Researcher: What is the target, and where is the site?

Modeller: It is ribosomal RNA large subunit methyltransferase H from Flavobacteriales. The site is mostly helical, with hydrophobic side chains bordered by polar and charged ones.

Researcher: The target sequence is MNHFVKYKLIVVGKTGNKNFENLNSNYVNRIDNLVKFEVIEIIPKKNLKNNTQVKIDHECNLILGRIRSDEIVIILDDKAKNPSSTEFSNFIKNLSIYKRKNIVFVVGGHMGFNKKVKERADHKISFSKMTFNHKMIRLFFLEQFYRAITIIKNHPYHNE

The starting design, a 64-residue minibinder, is MVEELKAVIKKLETANPEERIRYVDEAFELIRAISASIKKGENAEEQLLELLSLFSAVMSFQMQ

Here is the predicted structure of the unmutated complex.
């Protein structure tokens, strides 16, 4: 694993539920023990005009403001290919070895992404189709990312 | 699907390292399928809380 590669997860909105927060924090801690990992929560303004496009553009501008031009951007898109855990681990491994750039994952809000974010994205992935509770998407990402990192580092799961 | 997930979790209790990787994969696939099957309504929150409890159980077998 390339120790110089840093990972960042950008998410829109707070979880607002202790059960989700506890699980998310557990995975974030596990991941941070293995690689340099940061989570950024985007909190959109509430007093925007009642116009969906204005709200989407606001969210996406905040997202883009947290991305450097020299970072690889991977957005989670429910229409994208859903990789296996092995496929995802190989994808991350190849990016970390070949590109030597910091890697940014983005989980958008329920309204999705605008054209600017989609054009900035270098890759798209999916882990499930979720229409009911997008908080599960963040949790599923964290689990899959943790698994991918453990596979790359040949780190066995411990149950003692 | 919830009963099938519980059965996989029970297998994890006695799994060797190779079996643990497979059963954890299977369990999280079931969790994703169950999550997608939850219908909106009053029972949705109860089903989600049960699913998160089962998620936590599977996650404990991933502990370092």
């Amino acid at each position: 694993m390339n120790h110089f590669v840093k990972y960042k997860l950008i998410v829109v909105g707070k979880t607002g539920n202790k059960n989700f927060e506890n699980l998310n924090s557990n995975y974030v801690n596990r991941i941070d023990n293995l690689v340099k990992f940061e989570v950024i929560e985007i909190i959109p303004k509430k007093n925007l005009k009642n116009n969906t496009q204005v709200k989407i553009d606001h969210e996406c501008n905040l997202i883009l403001g947290r991305i450097r031009s020299d970072e690889i951007v991977i957005i989670l898109d429910d229409k994208a290919k859903n990789p296996s855990s092995t496929e995802f681990s190989n994808f991350i491994k190849n990016l970390s070895i070949y590109k030597r750039k910091n890697i940014v994952f983005v989980v958008g809000g329920h309204m999705g992404f605008n054209k600017k974010v989609k054009e900035r994205a270098d890759h798209k992935i999916s882990f499930s189709k979720m229409t009911f509770n997008h908080k599960m998407i963040r949790l599923f990402f964290l689990e899959q990312f943790y698994r991918a990192i453990t596979i790359i580092k040949n780190h066995p799961y411990h149950n003692e | 699907m919830v009963e099938e997930l519980k059965a996989v979790i029970k297998k994890l209790e006695t799994a060797n390292p190779e079996e643990r990787i497979r059963y954890v994969d299977e369990a999280f696939e079931l969790i994703r399928a169950i999550s997608a099957s939850i219908k909106k309504g009053e029972n949705a929150e109860e089903q989600l809380l049960e699913l998160l409890s089962l998620f936590s159980a599977v996650m404990s077998f991933q502990m370092q």

Modeller: Every structure and outcome here is computed, not measured. The binder's second helix lies against target F140, E143 and R147, while its third runs along target F20, L23, Y27 and R30.

Researcher: The first trial changes the binder by A36S and M63L. Is that likely to harm binding?

Modeller: No, it likely helps, and this becomes the current lead. At the end of the third helix, M63 touches only target R30, whereas leucine also reaches target Y27 and Y146 and adds a backbone hydrogen bond to R30. S36 just grazes target K129 and M130. Leucine's broader contact may explain the gain, but the changes are not separated.

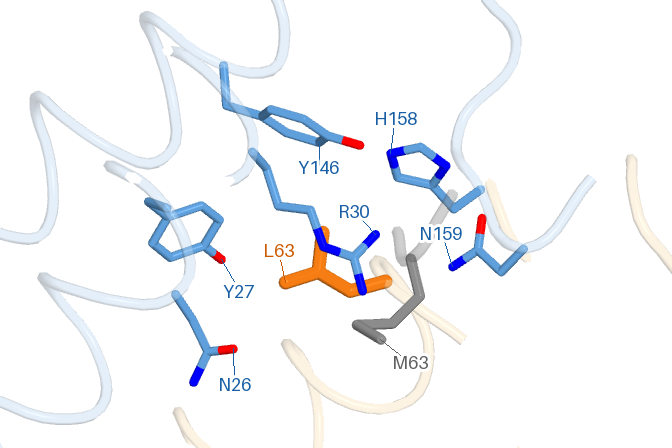
M63L near target Y27, R30 and Y146, with the old side chain gray, the new one orange and target residues blue. These views use one predicted model apiece and draw its polar contacts as dashes; the text goes by what most predictions agree on, which may be fewer bonds.

Researcher: Would D25Q with L48S make binding worse or better?

Modeller: Much worse, by prediction, with no reliable placement of the binder. In the current lead, D25 forms a salt bridge with target R147, and L48 rests against target F20, N133 and M136. Glutamine removes the charge and serine removes hydrophobic bulk, so either could contribute.

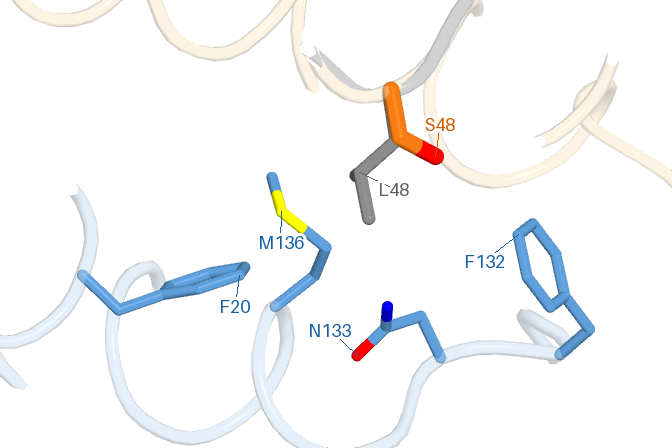
L48S laid onto the earlier pose, near target F20, N133 and M136.

Researcher: Is the L51H variant a poorer binder than the current lead?

Modeller: Yes, it is predicted to be far poorer, and its position is uncertain. L51, in the third helix, only brushes target M136, which hardly explains such a loss. Perhaps a polar ring disturbs the binder's own packing.

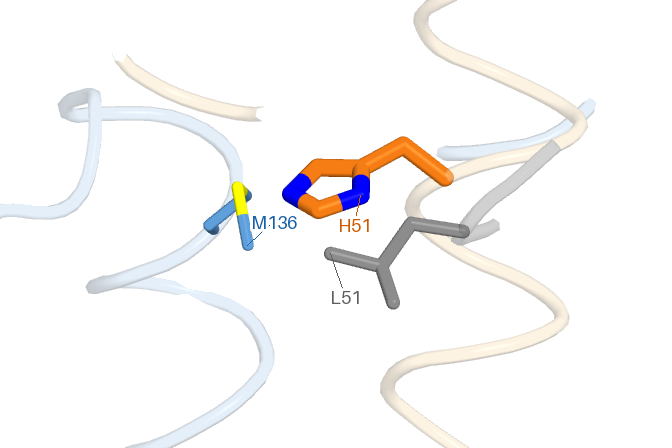
L51H beside target M136.

Researcher: Are M59I and F61L likely to hurt binding?

Modeller: Yes, the predicted harm is large, and no dependable pose emerges. M59 lies across target L23, N26 and Y27, while F61 has no consistent target contact. Isoleucine branches next to the backbone and may fit poorly there, though F61L could matter too.

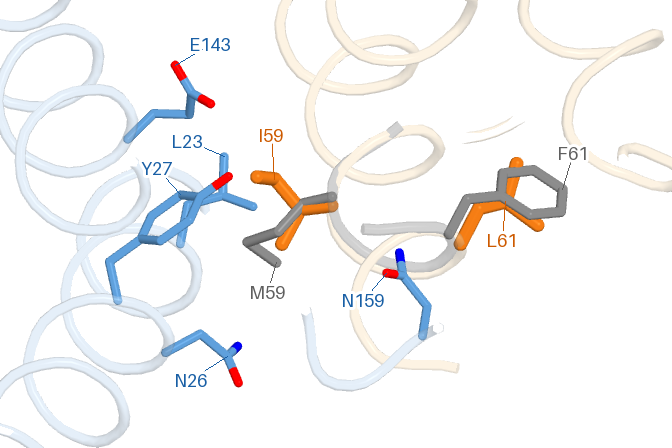
M59I and F61L laid onto the earlier pose, with target L23, N26 and Y27.

Researcher: Would D25S with S35A weaken or strengthen binding?

Modeller: The prediction is stronger binding, so both enter the current lead. In the second helix, S25 replaces the salt bridge to target R147 with a hydrogen bond. A35 gives up serine's hydrogen bonds to target T131 but stays against target F140. Alanine suits both a helix and an aromatic neighbour, which may help, though neither change can be credited alone. A negative charge at binder position 25 appears dispensable.

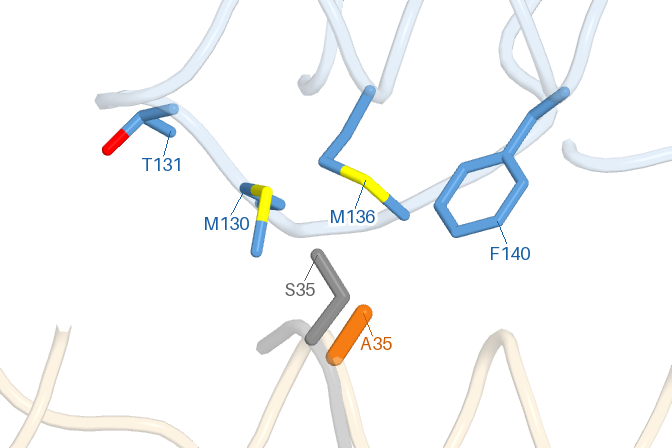
S35A near target T131 and F140.

Researcher: Does M59L give a poorer binder than the current lead?

Modeller: Yes, a far poorer one in the prediction, with no trustworthy pose. Leucine is about as large as methionine and also hydrophobic, so shape is the likely problem. A forked side chain may not settle among target L23, N26 and Y27 as a flexible one does.

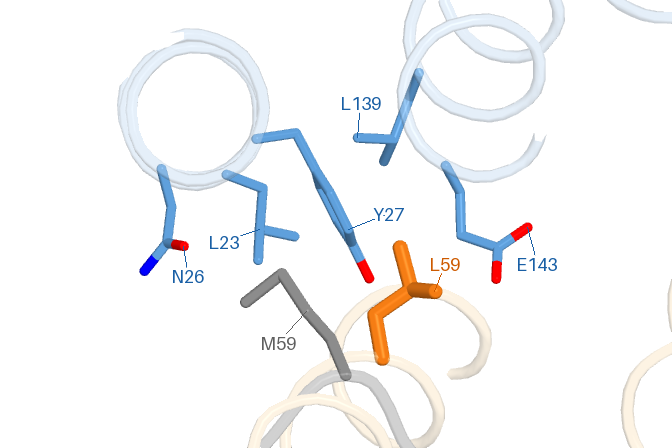
M59L near target L23, N26 and Y27.

Researcher: Is I31L with M59I likely to be harmful?

Modeller: Yes, predicted binding falls sharply. I31 rests on target F140, which leucine hardly reaches. I59 keeps target L23 and Y27 but loses N26, and binder S25 loses its hydrogen bond to target R147. Both helices seem to fit less well, despite new contacts elsewhere.

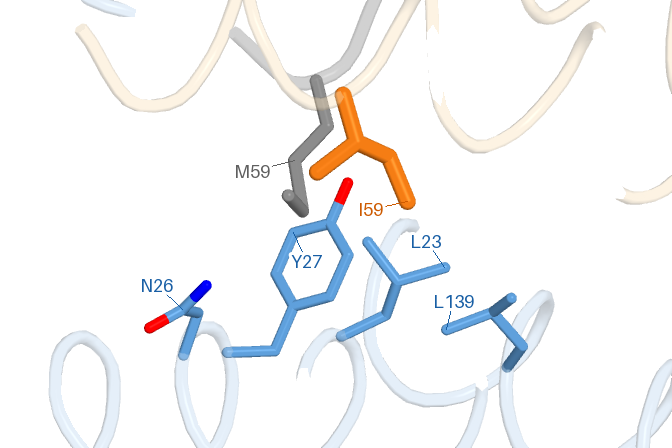
M59I near target L23, N26 and Y27.

Researcher: Would K40N and L63V make binding worse or better?

Modeller: Worse, as modelled. In the binder's loop, asparagine touches target F132 just as lysine does. Valine makes a backbone hydrogen bond to target Y146 but loses leucine's packing against target Y27, R30 and Y146. Its shorter reach is the plausible cost, though it is not isolated.

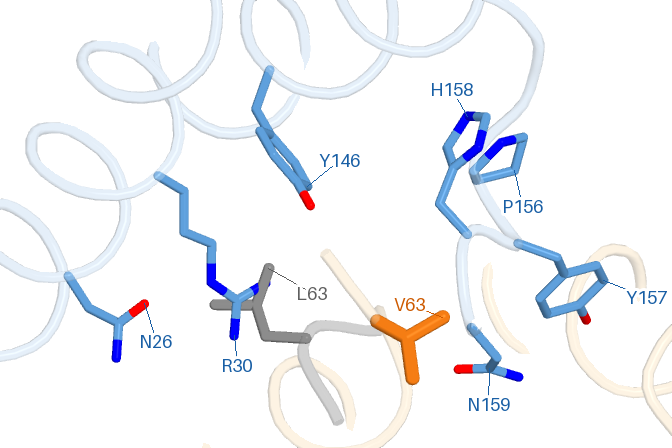
L63V near target R30 and Y146.

Researcher: Is the variant with F28L and L52M poorer than the current lead?

Modeller: Yes, its expected binding is much poorer. L28 still touches target E143, but without the broad aromatic ring. M52 keeps target F20 and L23 while trading M136 for the polar N19, and binder S25 loses its bond to target R147. Either change could loosen the fit.

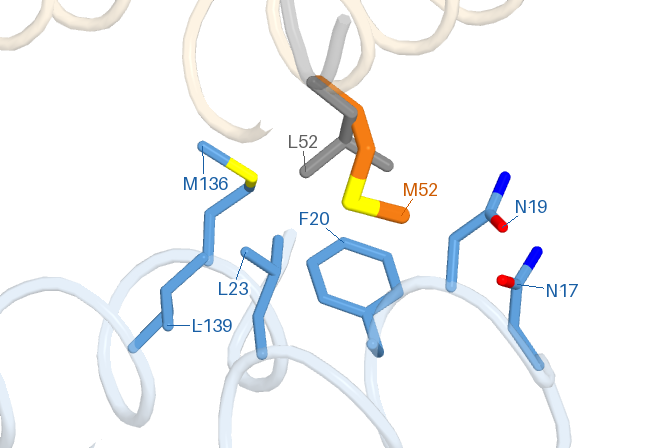
L52M among target N19, F20, L23 and M136.

Researcher: Are F28M and M59P likely to damage binding?

Modeller: Yes, severely, according to the prediction. The binder shifts, and M28 reaches beyond target E143 to Y27, L139 and F140. P59, however, holds no lasting contact, and binder F55 loses target Y27 and L139. Proline lacks the backbone hydrogen a helix needs, so it may distort the third helix.

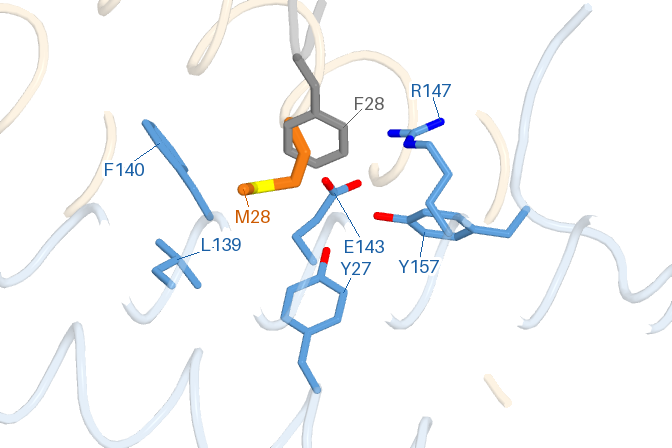
F28M near target Y27, L139, F140 and E143.

Researcher: Would I38L with F55H make binding worse or better?

Modeller: Far worse, by prediction. In the loop, leucine loses isoleucine's contact with target F132. F55 sits centrally, among target L23, Y27, L139, F140 and E143. Histidine hydrogen-bonds to Y27 but lets go of F140 and E143, while binder Q62 loses its bonds to target Y27 and E143. A smaller, polar ring probably fills this largely hydrophobic patch poorly, though I38L may share the blame.

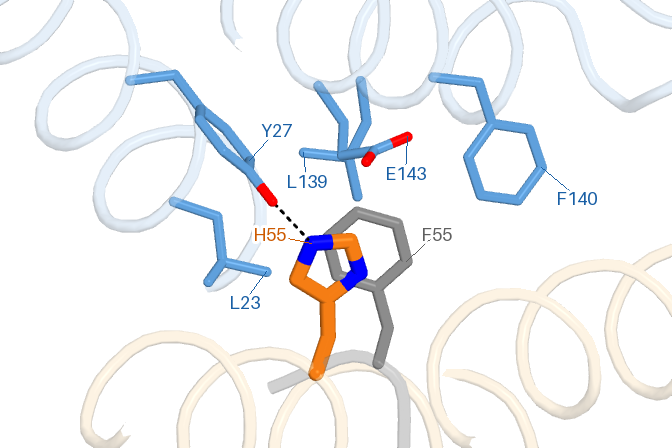
F55H among target L23, Y27, L139 and F140.

Researcher: Do K40V and M59V give a poorer binder than the current lead?

Modeller: Yes, the modelled drop is large. V40 preserves the contact with target F132. V59, like isoleucine, reaches target L23 and Y27 but misses N26, and binder Q62 loses its bond to target E143. This again suggests that position 59 needs length without early branching.

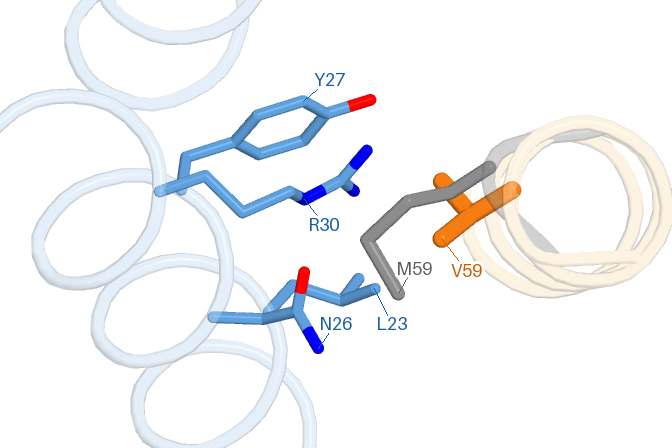
M59V near target L23, N26 and Y27.

Researcher: Is R32W likely to harm binding?

Modeller: Yes, the predicted loss is large. R32, in the second helix, lies against target F140, forms a salt bridge with target E143 and hydrogen-bonds to the backbone of target F127, although it is near the like-charged R147. Tryptophan cannot form that salt bridge. The binder adopts a different pose, with W32 against target N17, F20 and K135.

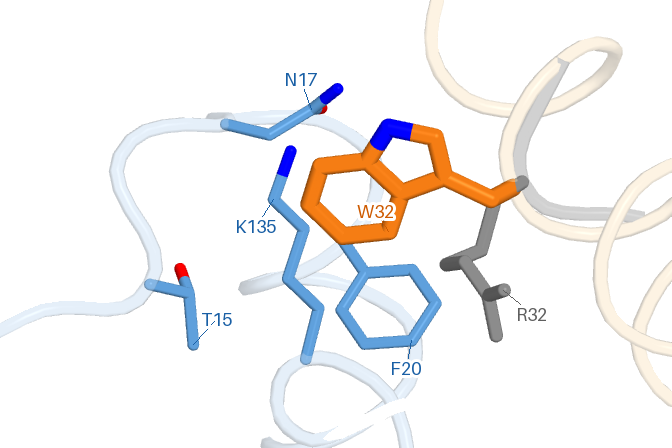
R32W with the old binder laid onto the new pose, near target N17, F20 and K135.

Researcher: Would Q62Y leave binding worse or better?

Modeller: Much worse, in the prediction. Q62, late in the third helix, hydrogen-bonds to target Y27 and E143 and touches Y146. Tyrosine instead leans on target R30 and Y157, and the binder shifts, pulling its L63 away from R30. The bulky ring apparently cannot stand in for the amide.

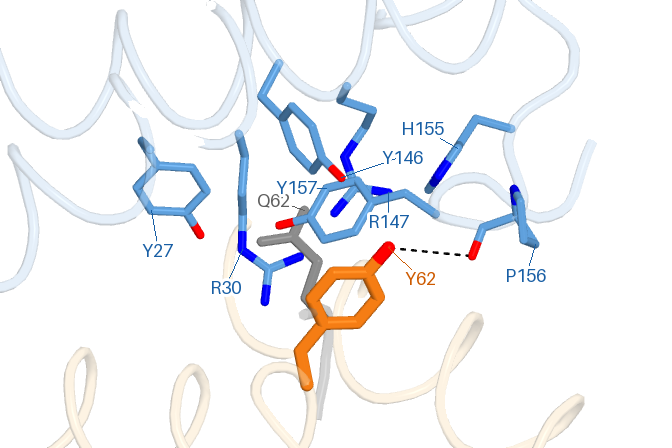
Q62Y near target Y27, R30, Y146 and Y157.

Researcher: Is R32Q a poorer binder than the current lead?

Modeller: Yes, it is expected to be far poorer. The pose changes, and glutamine meets target M136 in place of arginine's partners F127, F140 and E143. Since both a bulky and a neutral polar replacement lose, arginine's reach and charge probably help orient the binder.

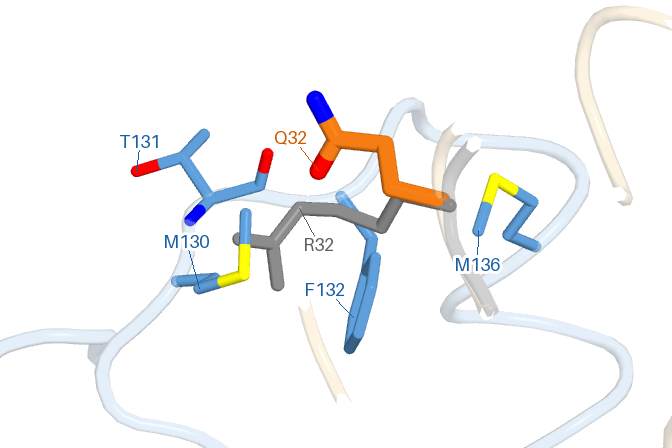
R32Q with the old binder laid onto the new pose, near target M136.

Researcher: Are F28A and L49F likely to be harmful?

Modeller: Yes, the predicted damage is large, and the binder has no clear placement. Alanine removes the ring that lies against target E143, while phenylalanine adds bulk where L49 only skims target N19. A gap, crowding or both could be responsible.

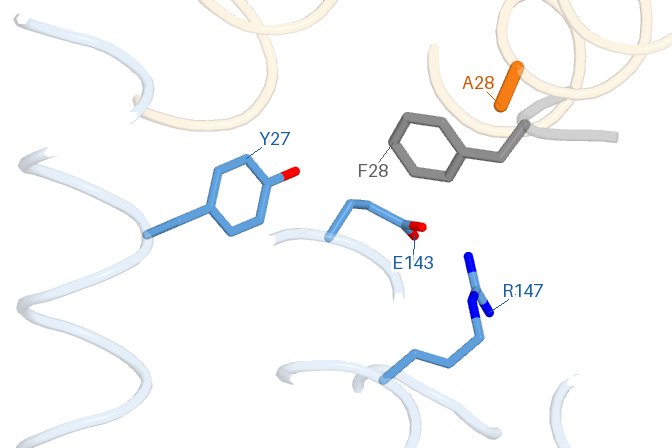
F28A near target Y27, E143 and R147.

Researcher: Would I38H with K40E make binding worse or better?

Modeller: Neither, as predicted binding is about the same, so the current lead stays. H38 keeps isoleucine's contact with target F132, while E40 loses lysine's. This loop seems fairly tolerant, even of a charge reversal.

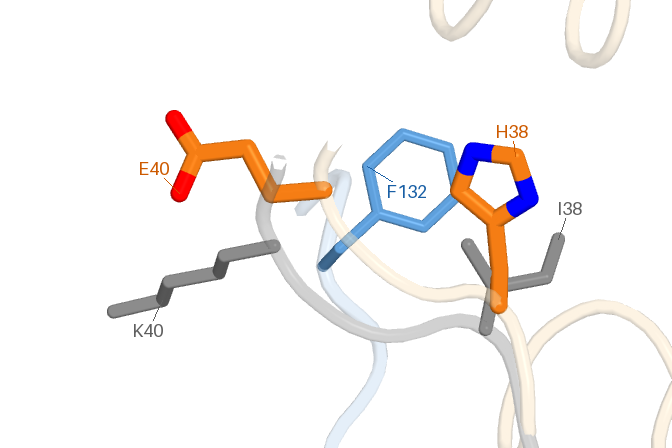
I38H and K40E near target F132.

Researcher: Is M59Q a poorer binder than the current lead?

Modeller: No, it is predicted to be better, and it becomes the current lead. Glutamine keeps methionine's contacts with target L23, N26 and Y27, and adds hydrogen bonds to N26 and the backbone of L23. Like methionine, it is long and unbranched near the backbone, which may explain why it fits where leucine does not. Its amide tip also suits the polar groups nearby.

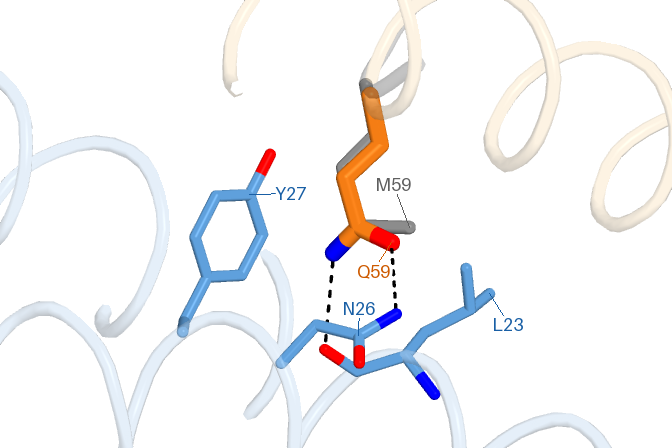
M59Q among target L23, N26 and Y27.

Researcher: Are F28N and I31H likely to hurt binding?

Modeller: Yes, greatly, by prediction, and no convincing pose remains. F28 lies against target E143 and I31 against target F140. Making both polar probably weakens the second helix's hydrophobic face, though their separate effects are unknown.

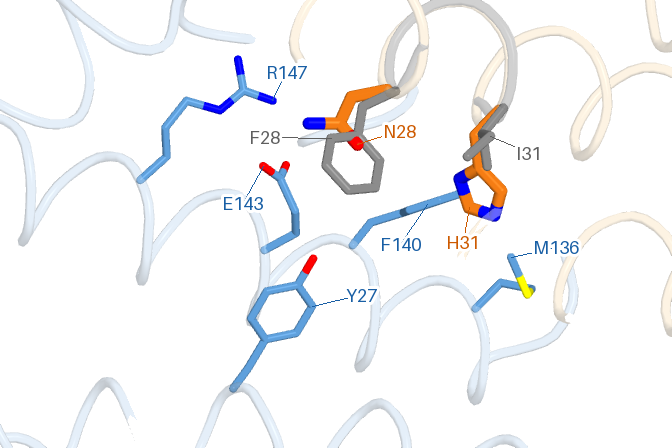
F28N and I31H laid onto the earlier pose, near target F140 and E143.

Researcher: Which design is best overall?

Modeller: The one carrying D25S, S35A, A36S, M59Q and M63L. Its predicted binding is far better than the starting design's, and its modelled interface is confident.

Its sequence is MVEELKAVIKKLETANPEERIRYVSEAFELIRAIASSIKKGENAEEQLLELLSLFSAVQSFQLQ

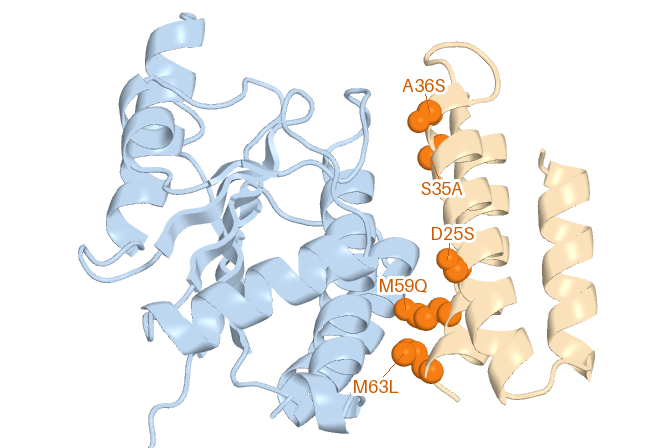
The final complex, with the target pale blue, the binder pale orange and side chains that differ from the start as orange spheres.

Researcher: What does this target want from a binder?

Modeller: The predictions favor a hydrophobic centre with well-placed polar groups around it. Binder L48, L52 and F55 cover target F20, L23, M136 and L139, while binder I31, A35 and F55 meet target F140, and binder F28 meets target E143. Most evidence for these positions comes from paired changes, so their individual importance is less certain.

Single changes speak more clearly, favoring arginine at binder position 32, leucine at 51 and glutamine at both 59 and 62. Those glutamines hydrogen-bond to target L23, N26, Y27 and E143. The favored design also has a small hydrogen-bonding residue at 25, facing target R147, and a leucine at 63 that reaches target Y27, R30 and Y146.

The predictions argue against early branching or proline at binder position 59, bulky rings at 32 or 62, and smaller or polar replacements in the hydrophobic centre.